Designing a minibinder against a cupin

The target is a cupin from Pseudomonadota, and the sequence used may be one domain of the protein. Its site is a pocket formed by strands, lined with hydrophobic side chains and histidines and bordered by loops.

Target sequence: MSNTKDWAFSHDLATAAKWTPGLREIFEYRDLGIKDGTKGDYVAHLIRHNGKKTKDEVQQWHVHDCTFQLVYVLNGWATFEYAGQGQKTIRKGDCINQIPGIAHREIACSEDFEVFEIVAPANFKTRIVDAPQQQQAAE

Starting binder, 82 residues: GDEEMRKKFLEFMNNDPSAKELRKQYKGFDYDLIWKKLDPKDKEELLKVIEEFIKASKKGDDKKPKKEIVEILQKPMSGEEI

In silico complex, binder last:
């Protein structure tokens, strides 16, 4: 991790927001300046549905090589499937501690779905994995 | 050049019969953006492995080159995905 004495203060203005396409066709990202300000120790961004329609899209199972990932829902809803936890539908105001290395996939989301996300480190890798062994949610 | 390689990649992902499972796996991804985010060495390697994959698919033994394709395609996903 970097030396915090090298970090920069920033105030990202919503009125000057820039939205860029993500790798998934339906999503776009607003960078919040945290990656640069923390020398890559953290990234924070908004991710939102851009209104494009796609047919029956279910994400492949994947993991993130991270040490921390927070997802907070700002609008709409999404349904994710998590290894060992089953399907979870998250809605505006909900927060997920997406623990490091948990295999997951998005099943569906609303056309107005938007989240605030923080991840450490900013350059985390995402790896597609095989579907996990059949495990029921704890209970 | 790059444009010729990009067209081969897009043709493979969108239309090649052997890519059926890869298309399902990467449905909803912007293939052109994936291409743009790959570095030049990975672009060359990807096309090489795609050609190996097509040959292997005709013989029913394509797990190794499929895994190699997936590994390369995952590189631009760094810092993305919920």
């Amino acid at each position: 991790m970097s030396n915090t004495k090298d970090w920069a203060f920033s105030h990202d203005l919503a009125t000057a927001a820039k939205w860029t396409p993500g790798l998934r066709e339906i999503f776009e990202y607003r960078d919040l300046g945290i990656k640069d300000g923390t020398k890559g120790d953290y990234v924070a961004h908004l991710i939102r549905h851009n209104g494009k329609k796609t047919k029956d899209e279910v994400q492949q199972w994947h993991v993130h090589d991270c040490t921390f990932q927070l997802v907070y829902v700002l609008n709409g809803w999404a349904t994710f499937e998590y290894a060992g936890q089953g399907q979870k539908t998250i809605r505006k105001g909900d927060c997920i501690n997406q623990i490091p290395g948990i295999a997951h996939r998005e099943i569906a989301c609303s056309e107005d779905f938007e989240v605030f996300e923080i991840v450490a480190p900013a350059n985390f890798k995402t790896r597609i994995v095989d579907a996990p062994q059949q495990q029921q949610a704890a209970e | 050049g790059d444009e010729e390689m990009r067209k081969k990649f897009l043709e493979f992902m969108n239309n090649d019969p052997s890519a059926k499972e890869l298309r399902k796996q990467y449905k909803g991804f912007d293939y052109d953006l994936i291409w743009k985010k790959l570095d030049p060495k990975d672009k060359e390697e990807l096309l090489k492995v795609i050609e190996e994959f097509i040959k292997a698919s005709k013989k029913g033994d394509d797990k190794k080159p499929k895994k190699e394709i997936v590994e390369i395609l995952q590189k631009p996903m760094s810092g993305e995905e919920i």

Nothing here was measured in a laboratory; the structures and all effects on binding are computed predictions.

At the start, the binder's last residue, Ile82, sits in the pocket. Binder residues 24 to 33 lie across target Leu23, Arg24, Glu25, Gln60 and Ile128. All mutations are in the binder, and each round is compared with the current lead, initially the starting design.

Problem 1. What happens with Ile34 to Gln and Met77 to Tyr, both in helices, plus Glu80 to Leu in the tail?

Solution. Predicted affinity falls, and the starting design stays. Originally Met77 and Glu80 rest against target Leu23, which Ile34 only grazes. Leucine cannot reproduce Glu80's side-chain hydrogen bond to that residue's backbone, but the variant has no reliable pose to confirm this explanation.

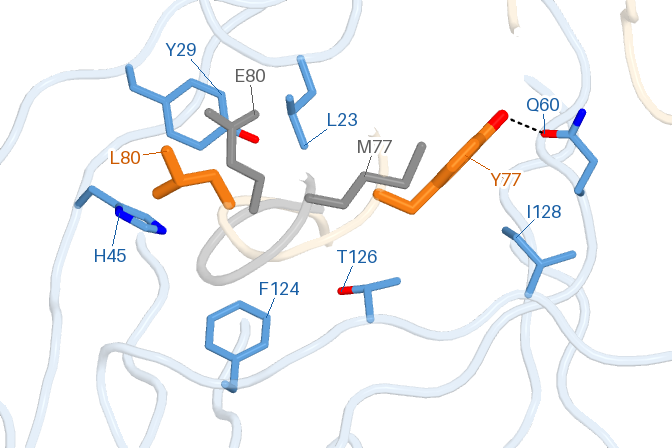
Glu80 to Leu and Met77 to Tyr near target Leu23 and Thr126, with old side chains gray, new ones orange and target residues blue. Only one of the repeated predictions is pictured each time, with dashes for its possible hydrogen bonds; the text counts only contacts that most of the models share.

Problem 2. How does the tail respond to Ser78 to Asn and Glu81 to Gly?

Solution. Predicted binding is greatly improved, and both mutations enter the current lead. Position 78 trades hydrogen bonds to the backbone of target Asn123 and Phe124 for contact with Lys125. Gly81 loses the bond to target Gln59 but keeps its backbone bond to target Tyr29, which binder Glu80 now also bonds. A more flexible tail may settle better, though neither mutation is tested alone.

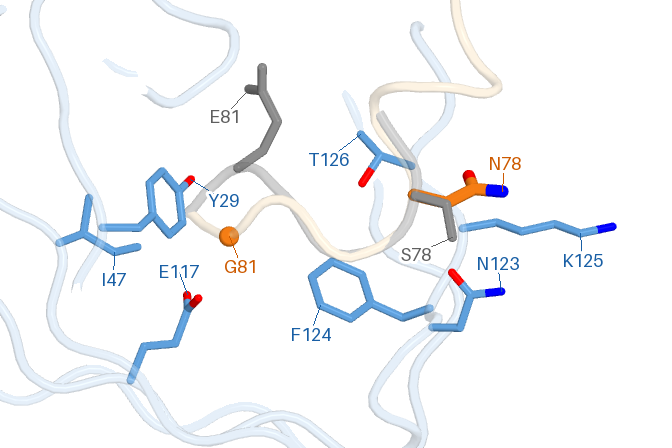
Glu81 to Gly and Ser78 to Asn near target Tyr29, Phe124 and Lys125.

Problem 3. What follows from the loop mutations Phe29 to Tyr and Asp30 to His, with Ile82 to Gln?

Solution. The predicted effect is negative. The loop keeps its contacts, and His30 adds target Glu25. Gln82 hydrogen-bonds to target Glu106 but loses isoleucine's contacts with target Phe27 and Val71. New polar bonds may not repay lost hydrophobic contact.

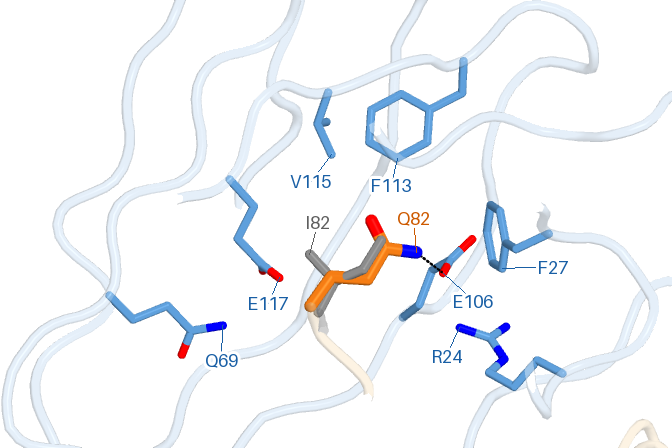
Ile82 to Gln near target Phe27, Glu106 and Glu117.

Problem 4. Pro76 to Ile, in the last helix, joins Gly79 to Ala and Glu80 to Ala. What is the result?

Solution. Predicted affinity is much lower, and the binder cannot be placed with confidence. In the current lead, Gly79 pairs its backbone with target Phe124, while Glu80 bonds to target Leu23 and Tyr29. The alanines remove that carboxylate and may restrict the tail's bend.

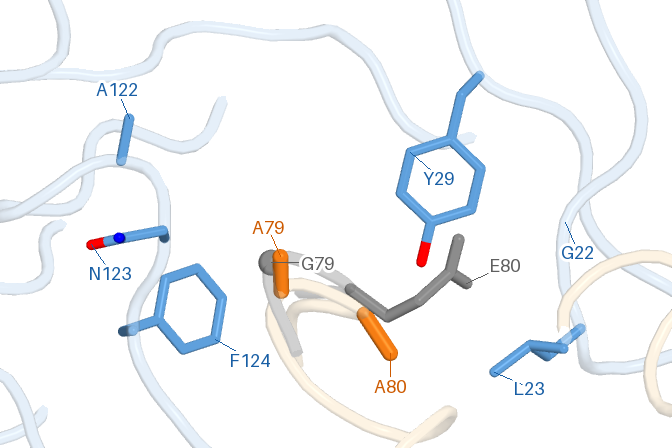
Glu80 to Ala and Gly79 to Ala near target Leu23, Tyr29 and Phe124.

Problem 5. What do Gly28 to Gln in the loop and Glu80 to Phe do?

Solution. The pair is predicted to destabilize the complex severely. Gln28 keeps its backbone bond to target Glu25 and adds a bond to Glu57. Binder Phe80 touches target Gly22 and Tyr29, but its ring cannot make glutamate's hydrogen bonds, a plausible cost.

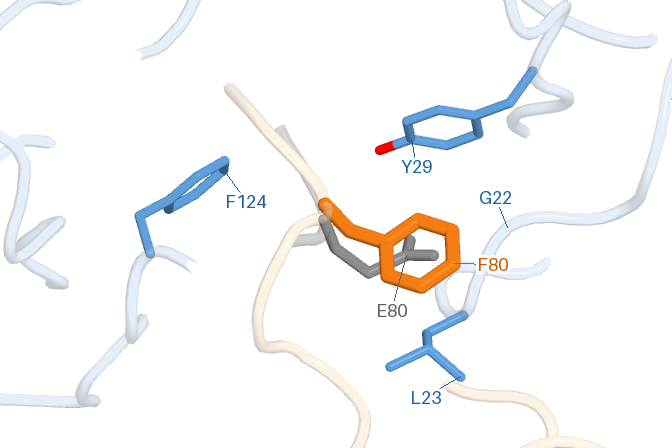
Glu80 to Phe near target Gly22, Leu23 and Tyr29.

Problem 6. How does Gln74 to Asp, in the last helix, fare with Gly81 to Thr?

Solution. Predicted binding is sharply reduced, with no dependable pose. In the current lead, Gln74 reaches target Arg127 and Ile128, and Gly81 bonds to target Tyr29. Aspartate may be too short, or branched threonine awkward in the tail; the cause is unresolved.

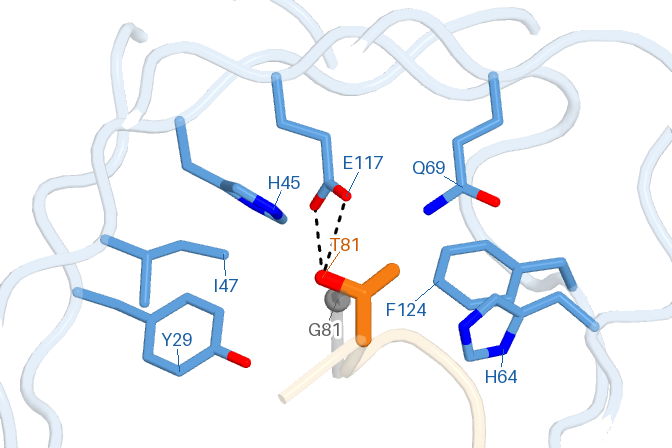
Gly81 to Thr near target Tyr29, His45 and Ile47.

Problem 7. What comes of Phe29 to Leu with Ile82 to Phe?

Solution. Predicted affinity is lower. Leu29 retains target Arg24 but loses Leu23. Phe82 keeps its backbone bonds and reaches target Phe113 and Val115 while losing Val71. Either the thinner loop contact or the bulkier pocket residue could be responsible.

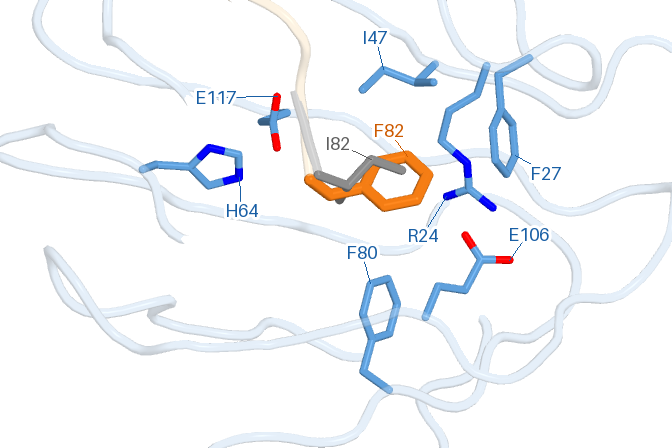
Ile82 to Phe near target Phe27, Ile47 and Phe80.

Problem 8. This round combines Gln25 to Met in the second helix, Asn78 to His and Glu80 to Lys. What happens?

Solution. The predicted effect is negative. Met25 loses target Ile128, while His78 adds a bond to the backbone of target Thr126. Lys80 still touches target Tyr29 but lacks glutamate's hydrogen bonds, a loss that may outweigh the gains.

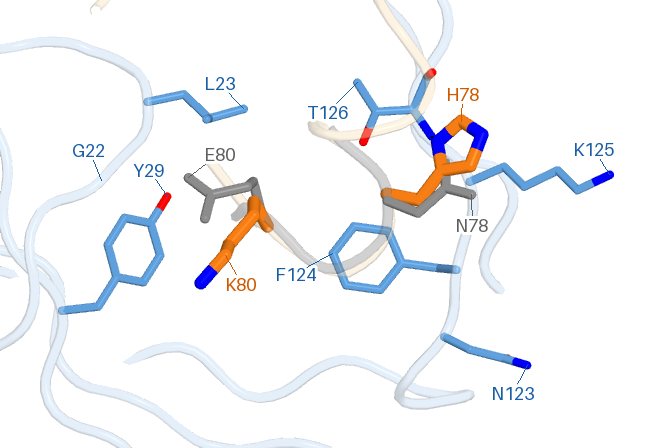
Glu80 to Lys and Asn78 to His near target Tyr29, Lys125 and Thr126.

Problem 9. What is the effect of Gln25 to Leu, Gln74 to Glu and Gly81 to Trp?

Solution. Predicted affinity rises, and all three mutations are carried forward. Leu25 keeps target Gln60 and Ile128; Glu74 keeps target Arg127 but drops the bond to Ile128. Where glycine offered only backbone, Trp81 lies against target Arg24, Gln59, His62, Thr126 and Ile128 and adds hydrogen bonds to Gln59 and His64. Filling this space plausibly helps, although the credit belongs to the set.

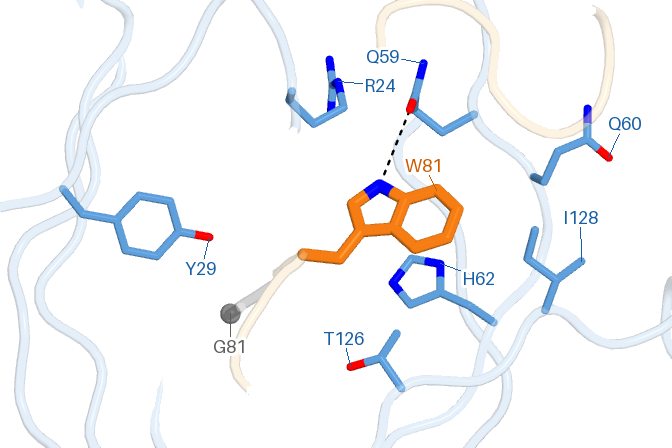
Gly81 to Trp near target Gln59, His62, Thr126 and Ile128.

Problem 10. What if Phe29 to Tyr accompanies the reversal Glu74 to Gln?

Solution. Predicted affinity falls steeply. Binder Tyr29 meets target Leu23 and Arg24 as phenylalanine does, but Gln74 only brushes target Arg127. Binder Trp81 loses its bonds to target Gln59 and His64, suggesting a wider shift in the fit.

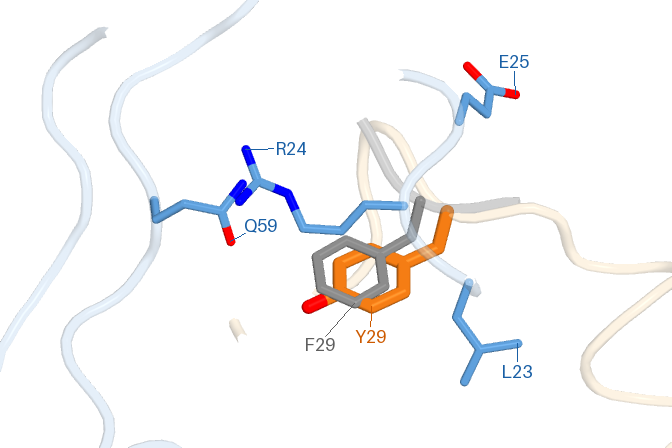
Phe29 to Tyr near target Leu23, Arg24 and Gln59.

Problem 11. How do Lys27 to Gln in the loop and Ile82 to Asn perform?

Solution. Predicted binding is reduced. Gln27 exchanges contact with target Glu57 for a bond to the backbone of Val58. Asn82 loses target Phe80 and the bond to His104, as might be expected of a small polar group in a largely hydrophobic space.

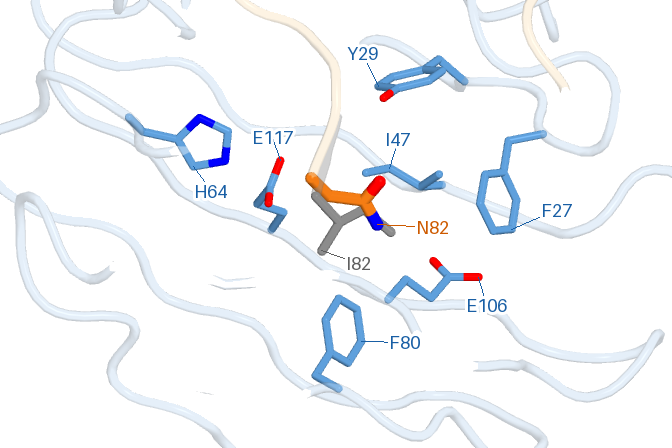
Ile82 to Asn near target Ile47 and Phe80.

Problem 12. What results from Lys27 to Pro and Met77 to Phe?

Solution. The pair is predicted to stabilize the complex and joins the current lead. Pro27 keeps target Glu57 and adds contact and a backbone bond with Gln59. Phe77 keeps its backbone bond to target Thr126 and now leans on Leu23. Proline may steady the loop while the ring covers hydrophobic surface; their contributions are not separated.

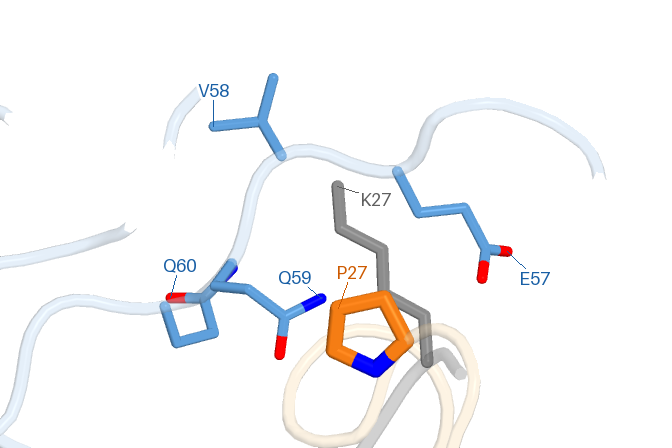
Lys27 to Pro near target Glu57 and Gln59.

Problem 13. What about Phe77 to Trp with Gly79 to Asp?

Solution. The predicted effect is strongly negative. Trp77 retains target Leu23 but loses the Thr126 bond. Asp79 leaves target Phe124 for target Tyr29 and His45, and binder Glu80 loses its hold on that tyrosine. The tail appears to be displaced.

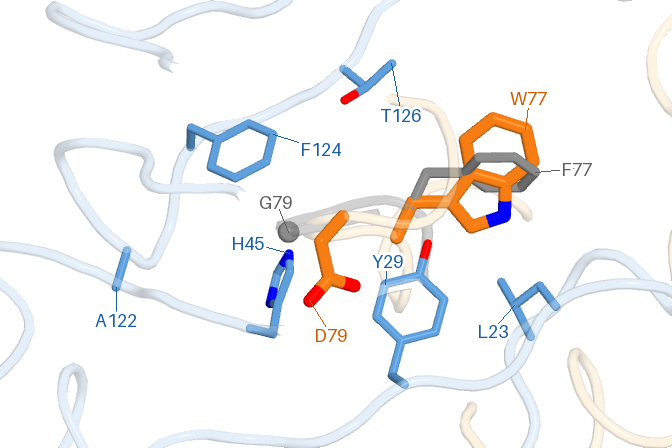
Gly79 to Asp and Phe77 to Trp near target Leu23, Tyr29 and His45.

Problem 14. What happens when the loop takes Tyr26 to Phe and Phe29 to Tyr?

Solution. Predicted affinity is far lower. Phe26 still meets target Ile128, and binder Tyr29 adds a bond to target Gln59. However, binder Phe77 and Glu80 lose their backbone bonds to target Thr126, so the cost may arise in the tail.

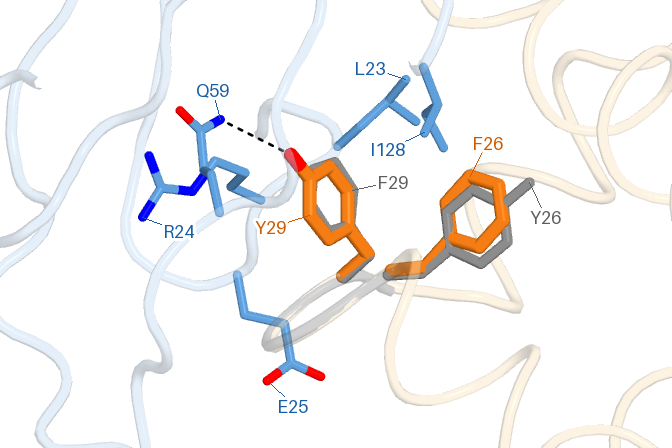
Phe29 to Tyr and Tyr26 to Phe near target Leu23, Gln59 and Ile128.

Problem 15. How does Phe29 to Tyr fare with Lys37 to Arg in the third helix?

Solution. Predicted binding is greatly reduced. Both positions keep contact with target Leu23, and Arg37 adds a bond to the backbone of target Pro21. Again binder Phe77 and Glu80 lose their bonds to target Thr126, which may matter more.

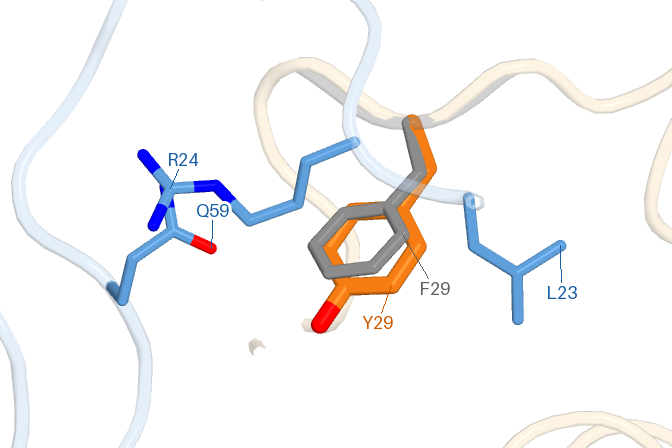
Phe29 to Tyr beside target Leu23, Arg24 and Gln59.

Problem 16. What does shortening two side chains, Glu80 to Asp and Ile82 to Ala, do?

Solution. Predicted affinity falls sharply. Asp80 holds target Tyr29 but no longer bonds to Leu23 or Thr126. Ala82 loses target Ile47, Phe80, His62 and His104, making only glancing contacts elsewhere. Side-chain reach and bulk may both matter here.

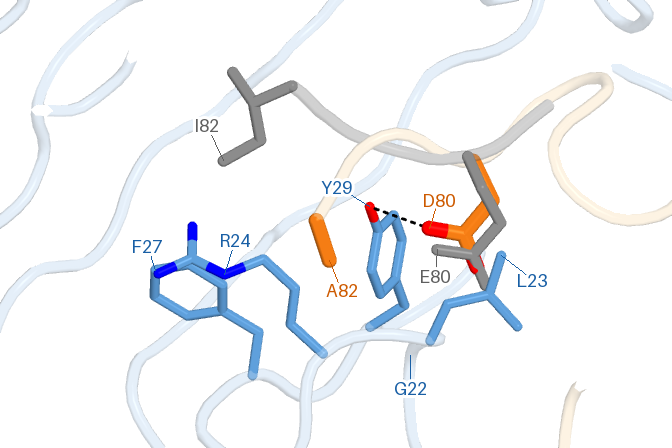
Ile82 to Ala and Glu80 to Asp near target Leu23, Phe27 and Tyr29, with the old binder laid onto the new pose.

Problem 17. What follows from Phe29 to Tyr with Lys8 to Arg and Glu52 to Lys, in the first and fourth helices?

Solution. The predicted effect is negative. Positions 8 and 52 have no lasting target contact before or after, which casts suspicion on binder Tyr29. Its own contacts are unchanged and do not explain the result, though binder Phe77 again loses its bond to target Thr126.

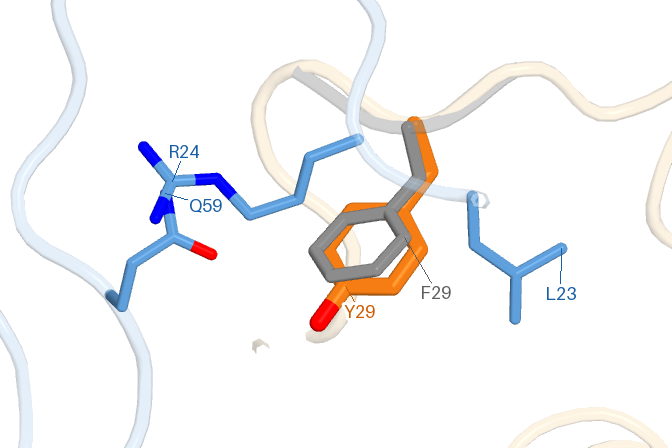
Phe29 to Tyr with target Leu23, Arg24 and Gln59.

The best design comes from round 12, with a confidently modelled interface and much higher predicted affinity than the start. It carries Gln25 to Leu, Lys27 to Pro, Gln74 to Glu, Met77 to Phe, Ser78 to Asn and Glu81 to Trp.

Final binder: GDEEMRKKFLEFMNNDPSAKELRKLYPGFDYDLIWKKLDPKDKEELLKVIEEFIKASKKGDDKKPKKEIVEILEKPFNGEWI

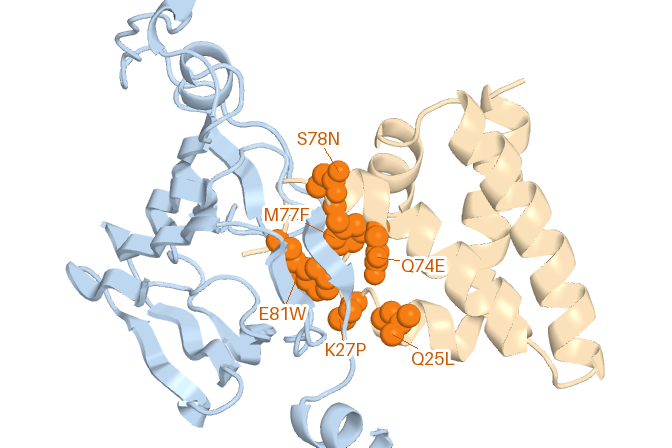
The whole final complex, target pale blue and binder pale orange, with side chains that differ from the start as orange spheres.

The predictions favor a binder whose tail fills the pocket. Binder position 82 suits a medium hydrophobic side chain, isoleucine, against target Ile47 and Phe80, with its backbone bonded to His62 and His104. Position 81 accommodates a broad tryptophan ring beside target Gln59, Thr126 and Ile128. Binder Glu80 supplies hydrogen bonds to target Leu23 and Tyr29, while binder Gly79 pairs with the backbone of target Phe124.

Outside the pocket, the predictions favor covering target Leu23 with hydrophobic binder residues Phe29, Leu33, Ile34 and Phe77. They also favor keeping the loop's backbone bonds, from binder Pro27, Gly28 and Asp30, and the backbone bonds to target Thr126.

They argue against replacing binder Gly79 or Glu80, against polar, tiny or aromatic residues at binder position 82, and against tyrosine at binder position 29. Since every round combines mutations, these preferences remain inferences from recurring patterns.